Designing an antibody Fv against ribosomal protein bL21

The target is bL21, a protein of the large subunit of the bacterial ribosome. The site is made mostly of beta strands, with charged and polar side chains set around a few hydrophobic ones.

Target sequence: MAKNISTMPQFDHYAIFKTGGKQYQALEGKTIAIEKLNAQQGEIVTFDTVLLRKVDNKVEIGQPYLQSTIKAIVVKHDKGPKIVVFKFKRRKKYRKKTGHRQLMTIIRVQSI

Starting Fv: VH: EVQLVQSGPELKKPGASVKVSCKASGYTFTDYFMNWVRQAPGQGLEWMGWINTDTGRPTYADDFKGRFVFSLDTSVSTAYLQISSLKAEDTAVYYCERENYPSNWGQGTLVTVSS VL: DIQVTQSPSSLSASVGDRVTITCITSTDAMGLINWYQQKPGKVPKLLISGADSLQPGVPSRFSGSGSGTDFTLTISSLQPEDVATYYCLQINDEGDTFGQGTKVEIK

Here is the predicted structure of the unmutated complex.
Amino acid sequence: MAKNISTMPQFDHYAIFKTGGKQYQALEGKTIAIEKLNAQQGEIVTFDTVLLRKVDNKVEIGQPYLQSTIKAIVVKHDKGPKIVVFKFKRRKKYRKKTGHRQLMTIIRVQSI
Amino acid sequence: EVQLVQSGPELKKPGASVKVSCKASGYTFTDYFMNWVRQAPGQGLEWMGWINTDTGRPTYADDFKGRFVFSLDTSVSTAYLQISSLKAEDTAVYYCERENYPSNWGQGTLVTVSS
Amino acid sequence: DIQVTQSPSSLSASVGDRVTITCITSTDAMGLINWYQQKPGKVPKLLISGADSLQPGVPSRFSGSGSGTDFTLTISSLQPEDVATYYCLQINDEGDTFGQGTKVEIK
Repeated sequence: MAKNISTMPQFDHYAIFKTGGKQYQALEGKTIAIEKLNAQQGEIVTFDTVLLRKVDNKVEIGQPYLQSTIKAIVVKHDKGPKIVVFKFKRRKKYRKKTGHRQLMTIIRVQSI
Repeated sequence: EVQLVQSGPELKKPGASVKVSCKASGYTFTDYFMNWVRQAPGQGLEWMGWINTDTGRPTYADDFKGRFVFSLDTSVSTAYLQISSLKAEDTAVYYCERENYPSNWGQGTLVTVSS
Repeated sequence: DIQVTQSPSSLSASVGDRVTITCITSTDAMGLINWYQQKPGKVPKLLISGADSLQPGVPSRFSGSGSGTDFTLTISSLQPEDVATYYCLQINDEGDTFGQGTKVEIK
């Protein structure tokens, strides 16, 4: 359900960056959960491993990284969603759940 | 020490305009969004929106799209709220608040709209 | 539309009482709940961030808890200086939403 530029201006502005061995999509003003950082709540953090940036329908692709940086603010640290492990052996159609939560940092993206 | 200092109280007639200022100090102004919050007399807090102080891009809550305009002058680390075509129901205290942790609030600006 | 509902809307308790205020969100808040205190005639003050992180300088009698859509602010032993209106705030991707507030008074 995409809207035109006049009603959803943020839709076409994002970046892809890498931290903690994983890639994330950053949109201005939005929160994302990433691999835990050693940073305090309210601290400004920057990411310089920017792989791709789209602004005003202009796409830049890093080789390997762009010169731009992403700024974000640390909102909180938390455990991520439980990862449910199912065993699939004979007579294992009943599902046993074992919980594991990764340590995560929730950030709000300030600029891309 | 983070400080947000707002302009003084305003008394206006219906149909006029007002511009409230919020001067920030003690931190890098462009690193944090600036929120605007309204509180009508005897009422609760209402989030009006924020402005990205790095890009100048505002976001408004649905009830505040139209007559309410956020703006900046980054050279003096100041955010502005302008309200046009003032109505009596715009009578309220308007706060600026630096987003997120730690949260810092301006002292509030009373805007009174009466005939 | 995201809605944030506090209960009760007001309460009256004695000094030393345990006070509990709840905040119910219409969507999973992911623990992104702040609690603010507003004393009469004063600006709001952040007490608890991220559902359970006590802010510096806030007395330890204040605590926050909850997950999903249900969150609680607790005052373990109410003091006279705690007379205020308390607000929860849900932080969302497209903005923030305040609860309607809970007025706390001393009997």

Residues are numbered sequentially along each chain, not by an antibody scheme. Nothing here has been measured at the bench: both the structures and the effects on binding are computed predictions.

In the starting design, which is the first running best, heavy CDR-H2 gathers around target E28 and reaches K71 and S111. CDR-H1 lies against target G29, I44, I73 and Q110, while CDR-H3 meets Q41, G42, I73, V75 and R108. The light chain adds contacts that include target K30, T31 and K76. Each mutant is made from the running best and compared with it.

Heavy Y101F with light L32W is predicted to bind worse. Heavy Y101 starts out against target Q41, G42 and V75, and light L32 against target K76 and I106. The mutant cannot be placed reliably on the target, so there is no telling whether the missing hydroxyl or the bulky tryptophan is responsible. Neither substitution is kept.

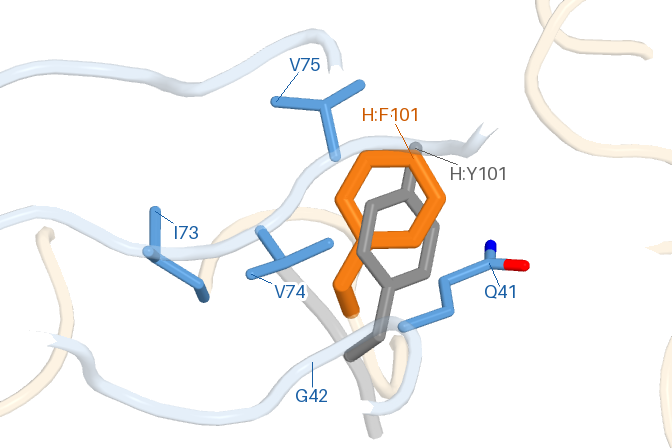
Heavy Y101F near target Q41, G42 and V75, with the old side chain in gray, the new one in orange and target residues in blue. Only one of the repeated predictions is pictured each time, with dashes for its possible hydrogen bonds; only those that persist from model to model count as bonds in the text.

Heavy D54N leaves predicted binding about the same and is not adopted. In CDR-H2, the aspartate forms a salt bridge with target K71 and a hydrogen bond with S111, whereas the neutral asparagine only grazes S111. This suggests that the salt bridge contributes little, as is common for charge pairs that compete with water.

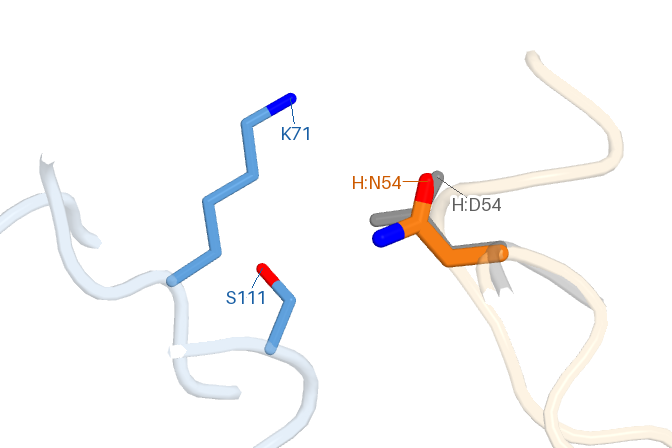
Heavy D54N beside target K71 and S111.

With heavy D31I, the Fv is predicted to bind worse, and the starting design stands. This CDR-H1 aspartate rests on target I44, pairs with K71 and hydrogen-bonds through its backbone to Q110. Isoleucine replaces it with a branched, nonpolar group, but the resulting complex is too uncertain to show which contacts suffer.

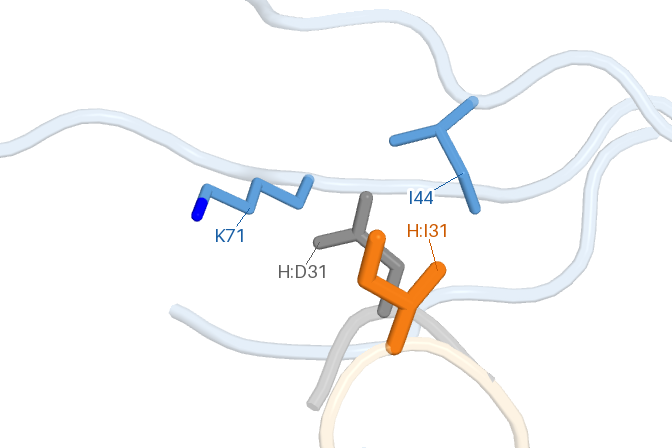
Heavy D31I with target I44 and K71.

Heavy P102F is predicted to bind far better and becomes the running best. The CDR-H3 proline has no lasting contact with the target, while phenylalanine settles against target Q41, G42 and I73. Glycine leaves its backbone accessible, so a flat ring can plausibly cover both it and the nearby isoleucine. Elsewhere, the backbone of heavy T30 gains a hydrogen bond to target Q110, and heavy R57 closes in on target E28. Heavy Y32 and light G31 give up hydrogen bonds to target G42 and K76 respectively, and heavy Y101 leaves target Q41.

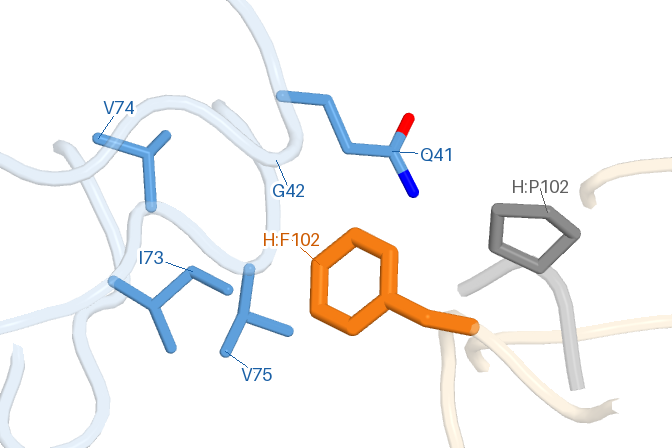
Heavy P102F near target Q41, G42 and I73, with the old binder superimposed on the new pose.

Heavy E99W/F102L is predicted to bind far worse and is discarded. Tryptophan spreads over target G29, I73, R108 and Q110, but it removes the glutamate's salt bridge to R108. Leucine merely brushes target G42, losing the ring's hold on Q41 and I73. Either loss could matter, and the broad contact of the tryptophan does not appear to compensate.

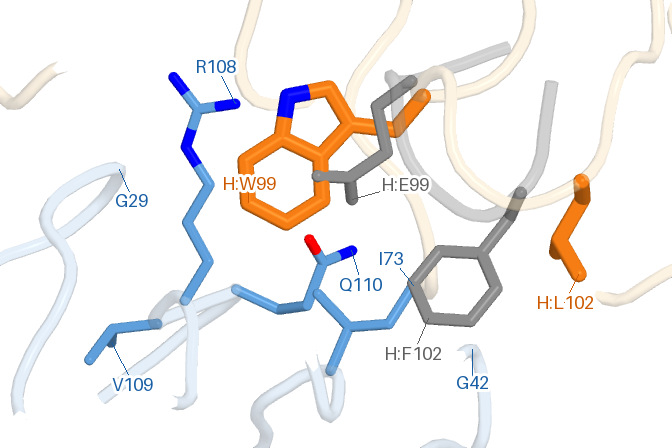
Heavy E99W/F102L among target G29, G42, I73, R108 and Q110, with the old binder overlaid on the new pose.

The heavy D54F mutant is predicted to bind better and takes over as the running best. The salt bridge to target K71 gives way to a ring lying across K71, Q110 and S111, although heavy F33 loses touch with target Q110. Lysine and glutamine have methylene groups that a ring can rest on. Given the neutral result with asparagine, covering this surface seems more useful than matching its charge.

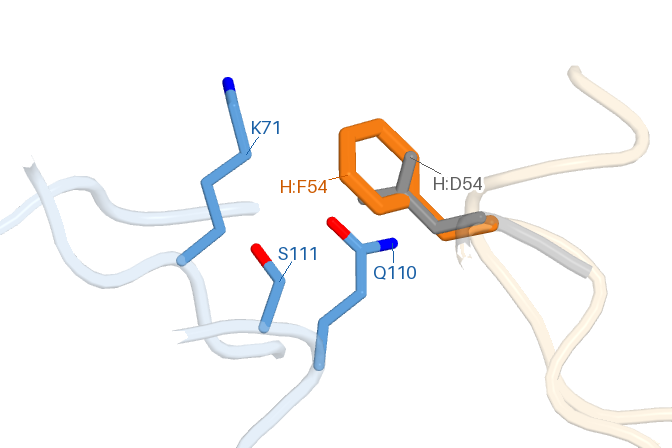
Heavy D54F beside target K71, Q110 and S111.

Heavy T55K is predicted to bind worse, so threonine stays. Threonine sits against target E28 and hydrogen-bonds to it. Lysine makes a salt bridge there and touches target S111, but also brings its positive charge near target R53. Heavy N52 loses its hydrogen bond to target E28, and heavy R57 its close fit against that residue. Repulsion and a disturbed network probably outweigh the new charge pair.

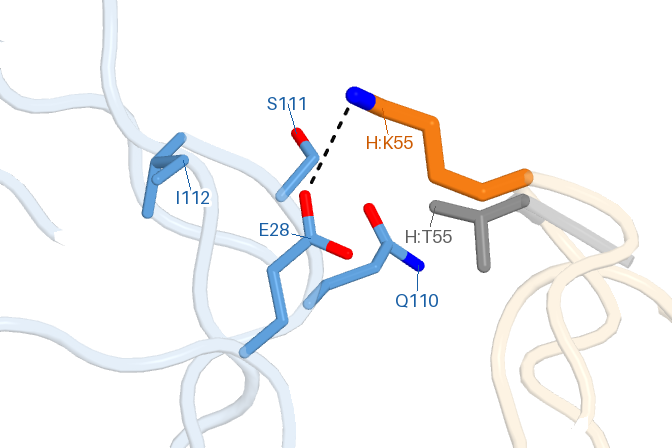
Heavy T55K with target E28, Q110, S111 and I112.

Far worse binding is predicted for heavy T55S/R57T, which is dropped. Both original side chains lie against target E28, threonine offering a hydrogen bond and arginine a salt bridge. The mutant gives no dependable structure of the complex. Smaller side chains may leave the glutamate poorly held, but their separate effects are unknown.

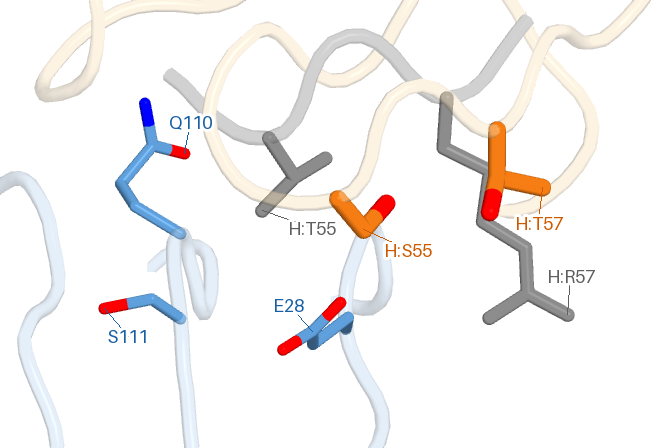
Heavy T55S/R57T near target E28, Q110 and S111.

Light D93Q makes no appreciable difference to predicted binding and is not kept. The CDR-L3 aspartate leans on target K30, and glutamine preserves that contact while adding a hydrogen bond to it. A bond between such flexible side chains may be worth little, or may just offset the loss of negative charge near the lysine.

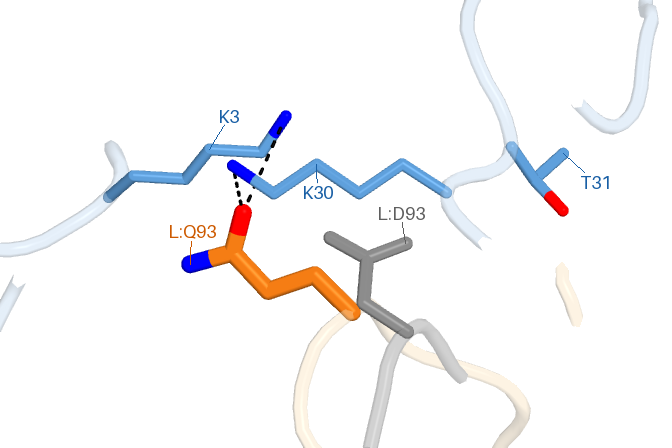
Light D93Q with target K3, K30 and T31.

Heavy D31L is predicted to bind worse and is set aside. In the running best, the aspartate's only steady contact is with target I44. Leucine keeps it and adds a backbone hydrogen bond to target Q110, but heavy F54 comes away from target K71. As with isoleucine, a hydrophobic side chain seems ill suited here despite the neighboring target I44.

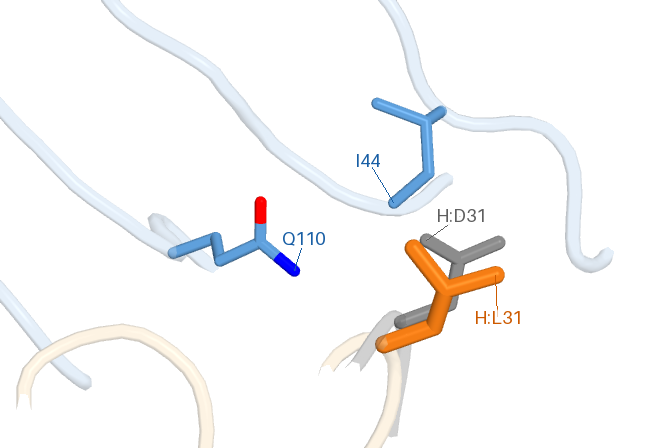
Heavy D31L beside target I44 and Q110.

The double mutant heavy D31Y/T55Y is predicted to bind far worse, leaving the running best unchanged. Heavy Y31 stays on target I44 and bonds through its backbone to R108. Heavy Y55 touches target E28 and S111 and bonds to the backbone of I112, but lacks the threonine's hydrogen bond to E28. Heavy F54 again loses target K71. The large rings may crowd these loops, though neither can be blamed alone.

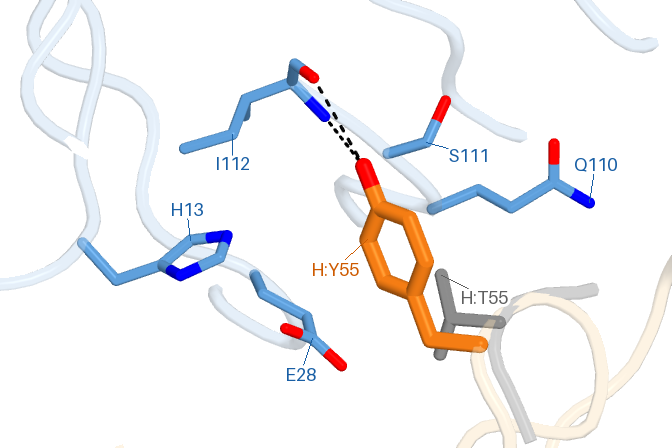
Heavy T55Y among target H13, E28, S111 and I112.

Heavy Y32F/N100S is predicted to bind better, and both substitutions enter the running best. Heavy position 32 lies against target I73 with or without its hydroxyl, and neither residue at heavy position 100 makes a persistent target contact. The local contacts therefore do not explain the gain. Light D93 picks up hydrogen bonds to target K30 and T31, which may reflect a small adjustment of the interface that cannot be assigned to either substitution.

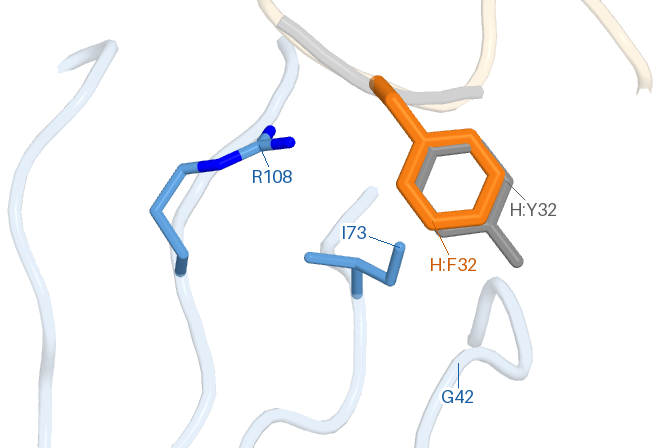
Heavy Y32F near target G42, I73 and R108.

Heavy D31N is predicted to bind about as well as the running best, which keeps its aspartate. Both residues touch target I44 and make a backbone hydrogen bond to R108. Set beside the isoleucine and leucine results, this suggests that a small polar side chain matters more here than a negative charge.

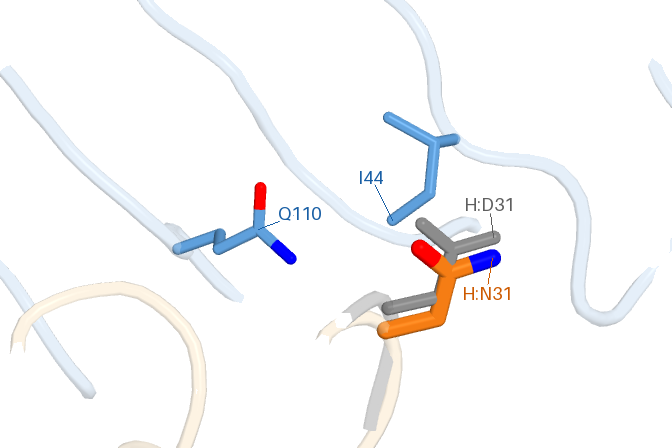
Heavy D31N with target I44 and Q110.

Predicted binding is essentially unchanged by heavy F54Y, and phenylalanine is retained. Tyrosine covers the same target residues, K71, Q110 and S111, and its hydroxyl finds no hydrogen-bond partner on the target. The ring appears to be the useful part.

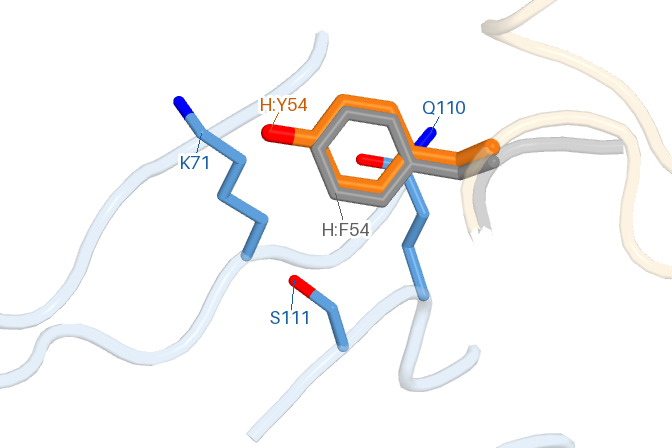
Heavy F54Y beside target K71, Q110 and S111.

The reversion heavy F102P is predicted to bind far worse and is rejected. Proline makes none of the ring's contacts with target Q41, G42 and I73, and the Fv shifts on the target. Heavy D31 regains its salt bridge to target K71, while the backbones of heavy T30 and D31 lose their bonds to target Q110 and R108 respectively. The ring thus seems to help set the position of CDR-H1 as well.

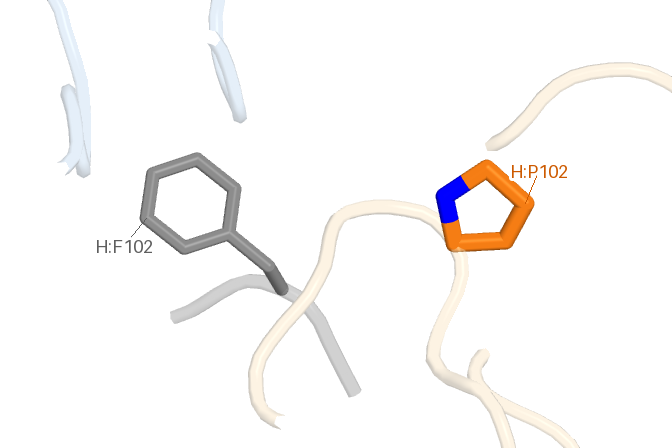
Heavy F102P, with the old binder superimposed on the new pose and no target residue near enough to draw.

With heavy T30I, the Fv is predicted to bind neither better nor worse, and threonine remains. This CDR-H1 position hydrogen-bonds to target Q110 through its backbone, and isoleucine does the same, which probably explains why the change of side chain is tolerated.

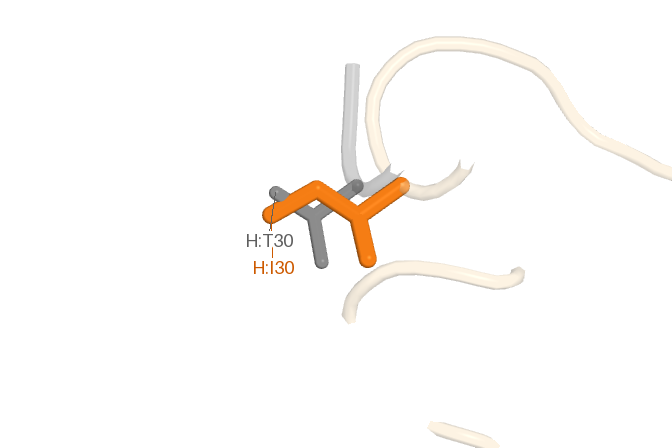
Heavy T30I, with no target residue within drawing range.

Heavy F54D/F102G is predicted to bind far worse and is not carried forward. Aspartate only skims target K71 and S111, and glycine has no side chain to cover target Q41, G42 and I73. The Fv shifts, and CDR-H1 rearranges its contacts much as it does with the proline reversion. The result agrees with the earlier gains from each ring, without showing how the loss divides between them.

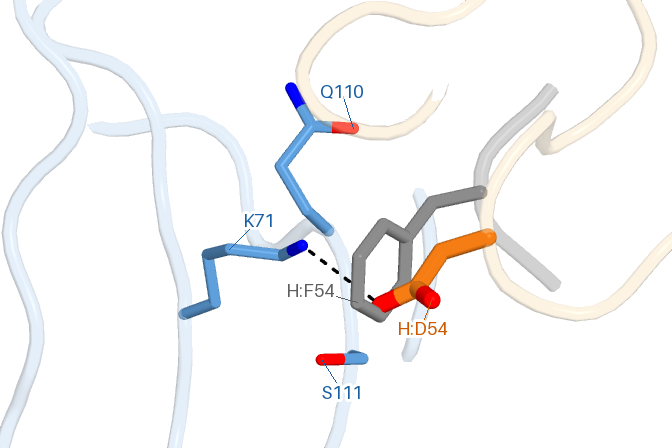
Heavy F54D near target K71, Q110 and S111.

Heavy F102I is predicted to bind far worse, so phenylalanine stays. Isoleucine reaches target G42 but not Q41 or I73. Heavy F54 also slips off target K71 and Q110, and heavy D31 loses its backbone bond to target R108 while pairing with K71. Hydrophobicity alone appears insufficient here, and the reach and flat face of the ring are the likely difference.

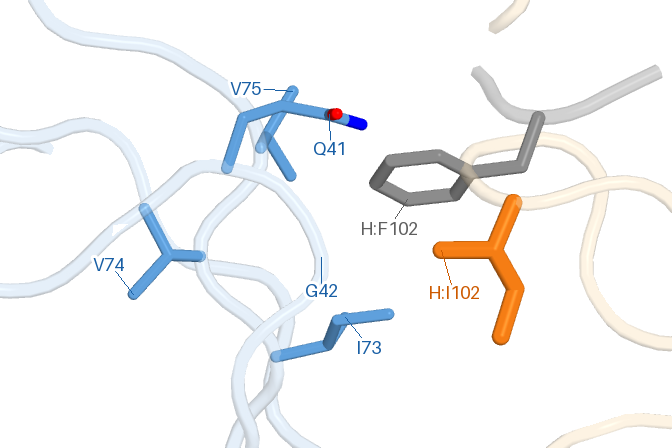
Heavy F102I with target Q41, G42 and I73.

The best design overall carries heavy Y32F/D54F/N100S/P102F with an unchanged light chain. It is predicted to bind far better than the starting Fv, and its interface is modelled with confidence.

Final Fv: VH: EVQLVQSGPELKKPGASVKVSCKASGYTFTDFFMNWVRQAPGQGLEWMGWINTFTGRPTYADDFKGRFVFSLDTSVSTAYLQISSLKAEDTAVYYCERESYFSNWGQGTLVTVSS VL: DIQVTQSPSSLSASVGDRVTITCITSTDAMGLINWYQQKPGKVPKLLISGADSLQPGVPSRFSGSGSGTDFTLTISSLQPEDVATYYCLQINDEGDTFGQGTKVEIK

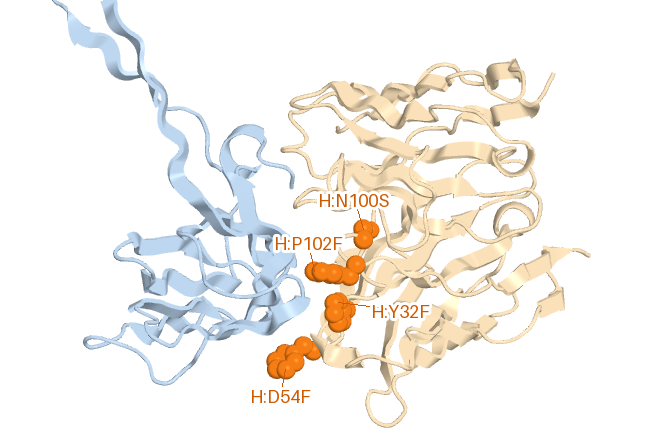
The whole final complex, with the target in pale blue, the binder in pale orange and the side chains that differ from the start as orange spheres.

Above all, the predictions favor phenylalanine at heavy position 102, lying over target Q41, G42 and I73. Proline and isoleucine are predicted to bind far worse there, as are the double mutants containing leucine or glycine. Another aromatic ring, either phenylalanine or tyrosine, is favored at heavy position 54, across target K71, Q110 and S111. Heavy F32 and S100 are favored as a pair, although their individual roles are unresolved.

Around the rings, the predictions favor keeping the polar contacts: heavy N52, T55 and R57 on target E28, and heavy E99 on target R108. Of these, only heavy T55 is tested alone, so the case for the others rests on modelled contacts and, for R57 and E99, on double mutants. Heavy position 31 does best with a small polar residue, aspartate or asparagine. Heavy position 30 tolerates isoleucine, and light position 93, which joins light E94 at target K30, tolerates glutamine. The changes to avoid are hydrophobic or bulky residues at heavy position 31, lysine at heavy position 55 and, more generally, any new contact that comes at the expense of the rings or the network around target E28.